# Side-chain replacements in a minibinder against a Brevibacillus C45 peptidase-family protein

The target was a peptidase C45 hydrolase domain-containing protein from Brevibacillus, possibly represented here by a single domain.

Target sequence: MSRMNTGTVVECRGSFREIGRQYGEACRENLRSSLDFIFRVLTNGYRTTKEDVMAQAEKYIPNVQAFDPDYLEQVKGTAEAVGCDWREMFTLRCILELGVYYQKLRGLCTSFAVAGDRTREGKTVLGQNIDWFPHVPLDIVKMEYENGVRVLSVSLGGFVEYSLNSSGYGMSANSLFTAPDGFRIHLPIGCYLPKVMRQSSFEEAFSLLCQAARGIGYFHLADASGRLRGIESVFDGYTVIEPSGGMLYHTNCYLTDSYQGQDTAGTILPDSFARKERMAARLADLAGELTAERMMDVLRDHDNAPTSICRHVDPNQPAEWQMTTVASLVMVPEDGVMHVAWGNPCEAAYRTYTV

The starting minibinder, 87 residues long: MHEYEFILKIKYQGYSFEFVIKAEAESKDEFMKKVKRSFKNSRNFLKRVAESKEEDEEVEISVTIKKDDDEEVLNADEVVKELIKDD

The site lay mainly between target Val234 and Tyr259, a stretch of β-strands and loops that faced the binder's second strand and first helix. All structures and changes in binding were predicted by computation, and none was confirmed by measurement. Each step modified the best design so far, called the parent.

## Step 1: p.Glu18Pro

Binder Glu18, in the second strand, shared a backbone hydrogen bond with target Val240. In summary, p.Glu18Pro was a large predicted setback. The variant could not be placed reliably, probably because proline lacks an amide hydrogen and disrupts strand pairing.

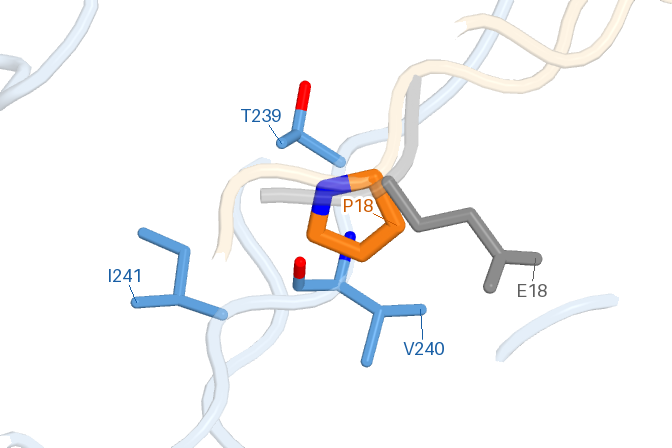
The p.Glu18Pro variant on the parent's pose, with the old side chain gray, the new one orange and target Thr239, Val240 and Ile241 blue. Here and below, any dashes link polar atoms that lie close in one sampled model; a bond that most other predictions lack is treated as absent in the text.

## Step 2: p.Phe45Leu

Phe45, in the binder's first helix, rested against target Thr256. The computed effect of p.Phe45Leu on binding was strongly unfavorable. No dependable complex emerged, suggesting that the smaller leucine could not replace the ring's broad packing surface.

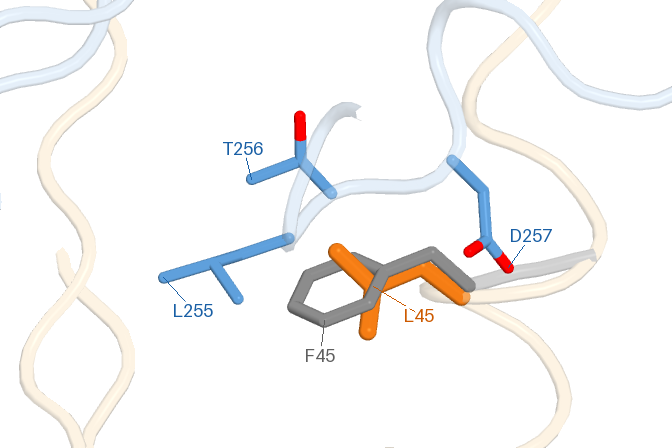
The p.Phe45Leu variant on the parent's pose, beside target Leu255, Thr256 and Asp257.

## Step 3: p.Lys22Leu + p.Phe45Ala

Binder Lys22, in the second strand, grazed target Asp236 and Tyr238, while binder Phe45 covered target Thr256. Our model estimated that the pair greatly diminished binding. The binder shifted: its Leu22 made backbone hydrogen bonds with target Val240 and Glu242 and leaned on Ile241, while its Ala45 had no lasting contact. Losing the ring may have loosened the original arrangement, although neither replacement was tested alone.

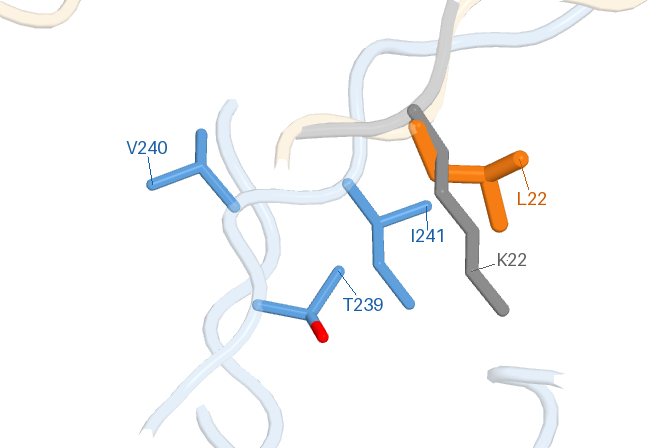
The p.Lys22Leu replacement near target Thr239, Val240 and Ile241, with the parent laid onto the new pose.

## Step 4: p.Phe17Gln

From the second strand, binder Phe17 packed against target Thr239, Ile241 and Thr256. With p.Phe17Gln in place, predicted binding was far weaker than the parent's. The pose became uncertain, plausibly because a polar amide suited the isoleucine and the threonine methyl groups poorly.

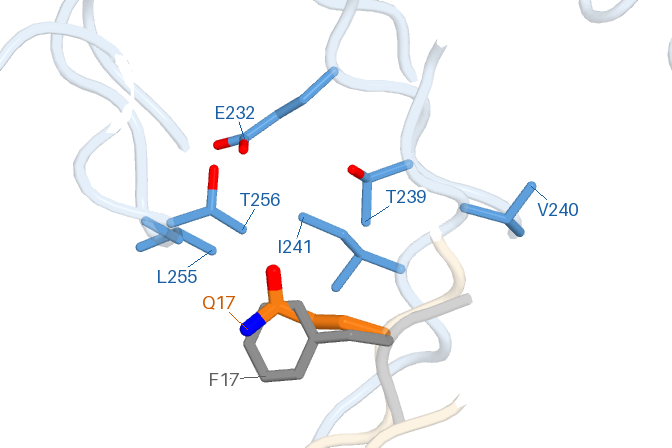
The p.Phe17Gln variant on the parent's pose, among target residues including Thr239, Ile241 and Thr256.

## Step 5: p.Ser16Gly

Binder Ser16 paired its backbone with that of target Glu242. Under p.Ser16Gly, interaction was predicted to be strongly disfavored, and no convincing pose remained. Glycine can form the same backbone bonds, so its flexibility may have destabilized the strand.

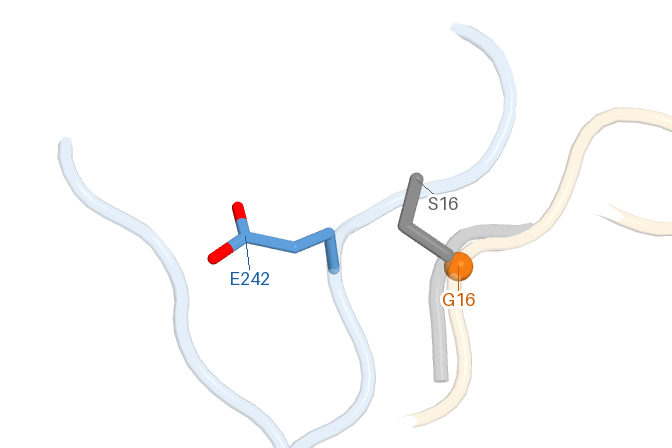
The p.Ser16Gly variant on the parent's pose, beside target Glu242.

## Step 6: p.Glu18Asp + p.Ser38Ile

Binder Glu18 paired with target Val240, and binder Ser38, in the first helix, hydrogen-bonded to target Asp236. The predicted result was a severe setback, with no reliable placement. Aspartate is a poor strand former and isoleucine has no hydroxyl to offer Asp236, so either could have been responsible.

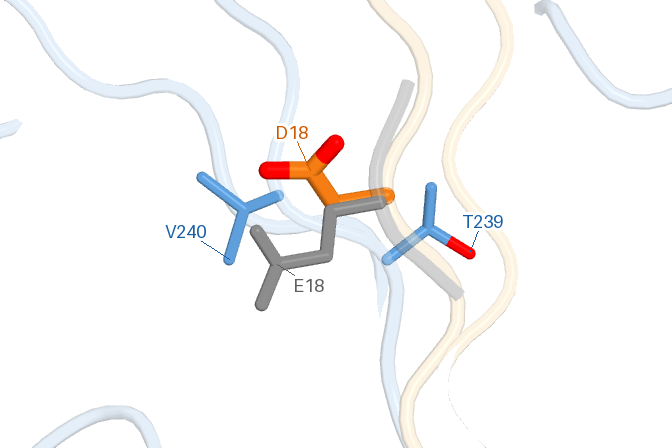
The p.Glu18Asp replacement on the parent's pose, beside target Thr239 and Val240.

## Step 7: p.Phe17His

Histidine replaced the binder ring that lay against target Thr239, Ile241 and Thr256. Its modelled effect on binding was highly unfavorable. The complex was poorly defined, suggesting that a smaller, more polar ring was insufficient here.

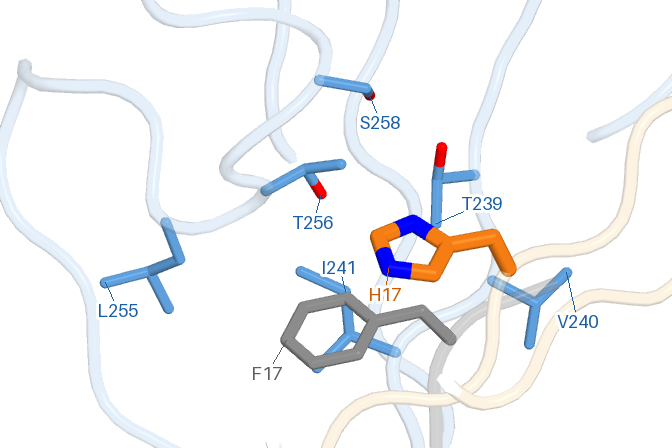
The p.Phe17His replacement among target residues including Thr239, Ile241 and Thr256.

## Step 8: p.Asn41Val + p.Arg48Tyr

In the binder's first helix, Asn41 touched target Ser258 and Arg48 formed a salt bridge with target Asp257. Our model estimated that these replacements sharply diminished binding, and it found no trustworthy pose. Losing a charge pair and an amide beside this polar loop was a plausible cause, but their contributions could not be separated.

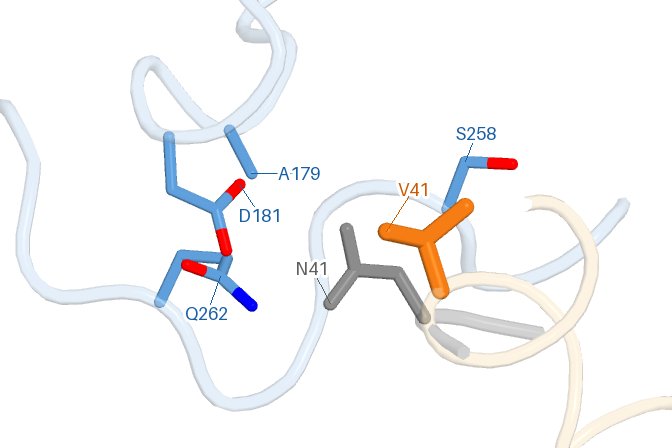
The p.Asn41Val replacement on the parent's pose, with target Ala179, Asp181, Ser258 and Gln262.

## Step 9: p.Glu18Thr

Threonine replaced binder Glu18, the backbone partner of target Val240. With it in place, predicted binding was far stronger, and the variant became the parent. The backbone bond persisted, while a salt bridge between binder Lys40 and target Asp181 disappeared. Contacts did not explain the gain, but β-branched threonine favors strands and may have steadied the pairing.

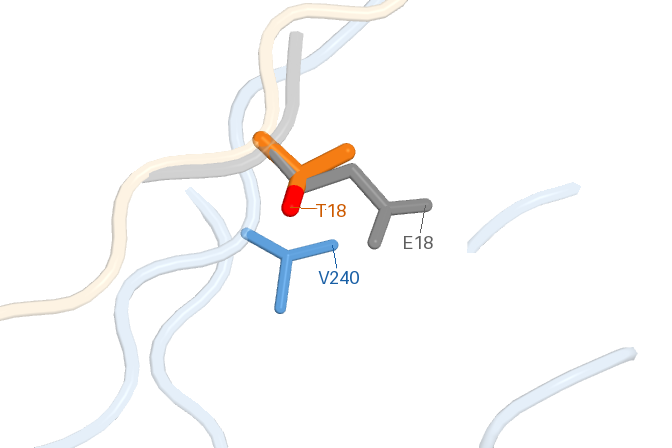
The p.Glu18Thr replacement beside target Val240.

## Step 10: p.Ser16Thr + p.Glu82Arg

Binder Ser16 paired with target Glu242, whereas Glu82, in the binder's second helix, made no persistent contact. Under this variant, interaction was predicted to be favored, and both replacements were carried forward. Thr16 kept the backbone bond and Arg82 remained unengaged. Strand preference may again have helped, although an effect of the charge reversal could not be excluded.

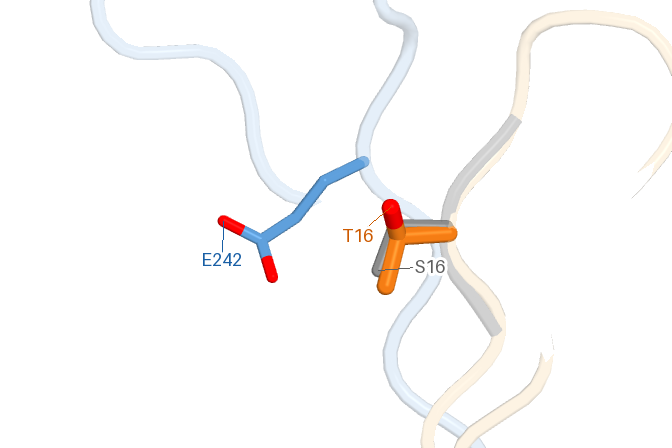
The p.Ser16Thr replacement beside target Glu242.

## Step 11: p.Val20Met + p.Lys34Asn

Binder Val20 lay against target Tyr238 and paired with its backbone; Lys34, in the binder's first helix, had no regular target partner. Overall, the pair was a predicted setback and was dropped. Met20 kept both interactions and Asn34 gained none, so their contacts offered no explanation. Methionine's weaker strand preference or asparagine's weaker helix preference may have mattered.

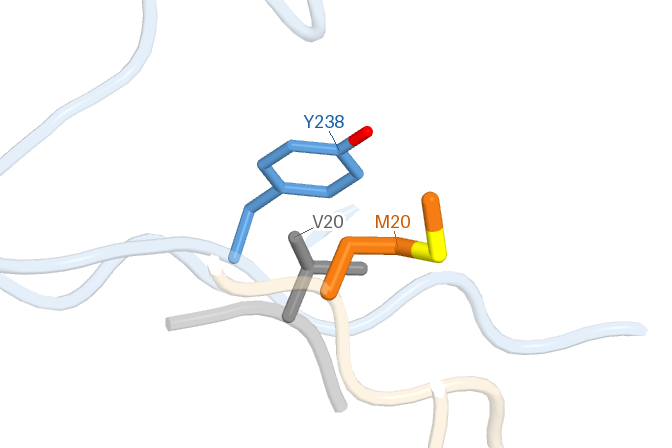
The p.Val20Met replacement beside target Tyr238.

## Step 12: p.Ile21Glu + p.Asn41Asp

In this parent, binder Ile21 only brushed target Asp236 and Gly237, and binder Asn41 lightly touched target Asp257 and Tyr259. The computed effect on binding was unfavorable, and the parent was retained. Binder Glu21 pressed against target Asp236, and binder Asp41 against target Ser258. Repulsion between Glu21 and Asp236 was a likely cost, though it was not isolated.

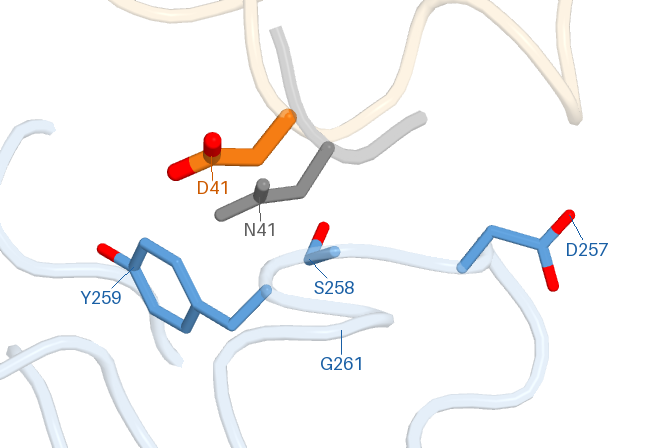
The p.Asn41Asp replacement with target Asp257, Ser258, Tyr259 and Gly261.

## Step 13: p.Phe17Lys

Binder Phe17 still sat against target Thr239, Ile241 and Thr256. Our model estimated that p.Phe17Lys greatly diminished binding. No credible pose was obtained, presumably because a flexible, charged chain fitted this patch badly.

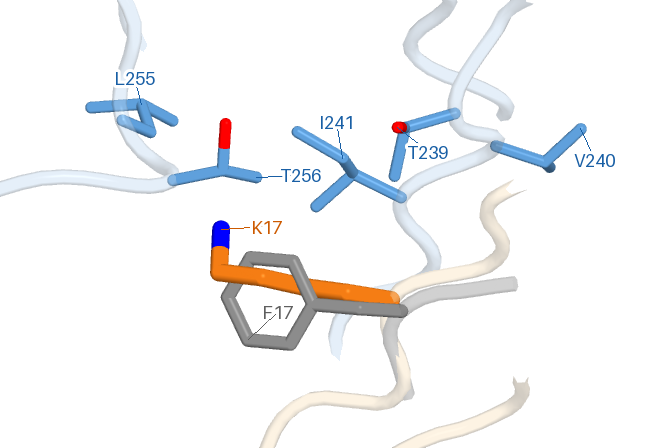
The p.Phe17Lys variant on the parent's pose, among target residues including Thr239, Ile241 and Thr256.

## Step 14: p.Glu3Lys + p.Ile21Arg

Binder Glu3, in the first strand, had no sustained target contact, and binder Ile21 skimmed target Asp236 and Gly237. With both replacements in place, predicted binding was stronger than the parent's, and both were kept. Binder Arg21 packed against target Asp236, which lost its hydrogen bond to binder Ser38, while binder Lys3 stayed unengaged.

Attraction to this acidic site was a plausible reason, consistent with the decline in step 12, but either replacement could have contributed. A like-charge approach between binder Lys22 and target Arg214 also vanished, yet it had done so in steps 11 and 12 without a net gain.

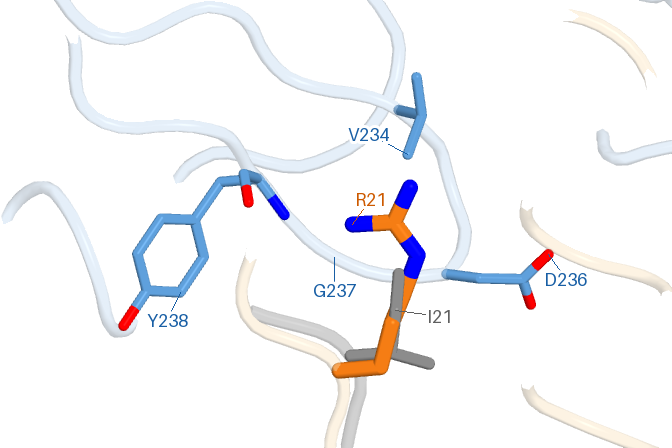
The p.Ile21Arg replacement with target Val234, Asp236, Gly237 and Tyr238.

## p.Glu3Lys + p.Ser16Thr + p.Glu18Thr + p.Ile21Arg + p.Glu82Arg

The best design carried these five replacements. It was predicted to bind far better than the starting minibinder, through a confidently modelled interface.

Final sequence: MHKYEFILKIKYQGYTFTFVRKAEAESKDEFMKKVKRSFKNSRNFLKRVAESKEEDEEVEISVTIKKDDDEEVLNADEVVKRLIKDD

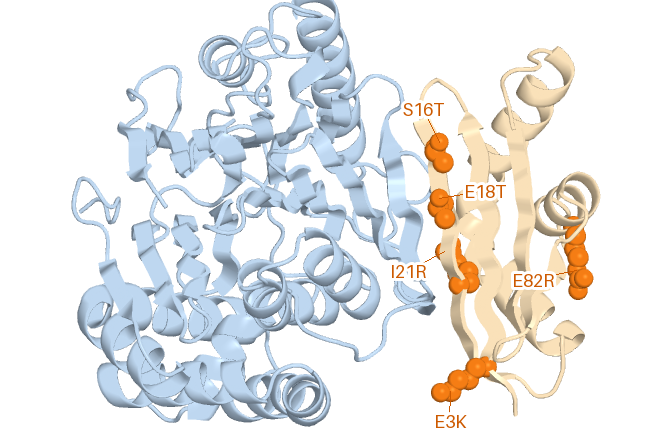
The final complex, with the target pale blue, the binder pale orange and the side chains changed from the start as orange spheres.

The predictions favored a binder that paired strand to strand with the target, with binder Gly14, Thr16, Thr18 and Val20 bonding through their backbones to target Ser244, Glu242, Val240 and Tyr238, respectively. Designs with β-branched residues at binder positions 16, 18 and 20 fared best, with the clearest evidence at 18.

They also favored large nonpolar rings: binder Phe17 over target Thr239, Ile241 and Thr256, and binder Phe45 against Thr256. Binder Tyr15 and Phe19 added packing but were never varied. Facing the target's acidic loops, the preferred design carried a positive Arg21 and the small polar Ser38, Asn41 and Ser42.

The predictions argued against glycine at binder position 16, proline at 18, polar or charged residues at 17 and smaller side chains at 45. More tentatively, since the evidence came from paired replacements, they discouraged acidic residues at 21 and 41, nonpolar ones at 38 and 41, and the loss of binder Arg48.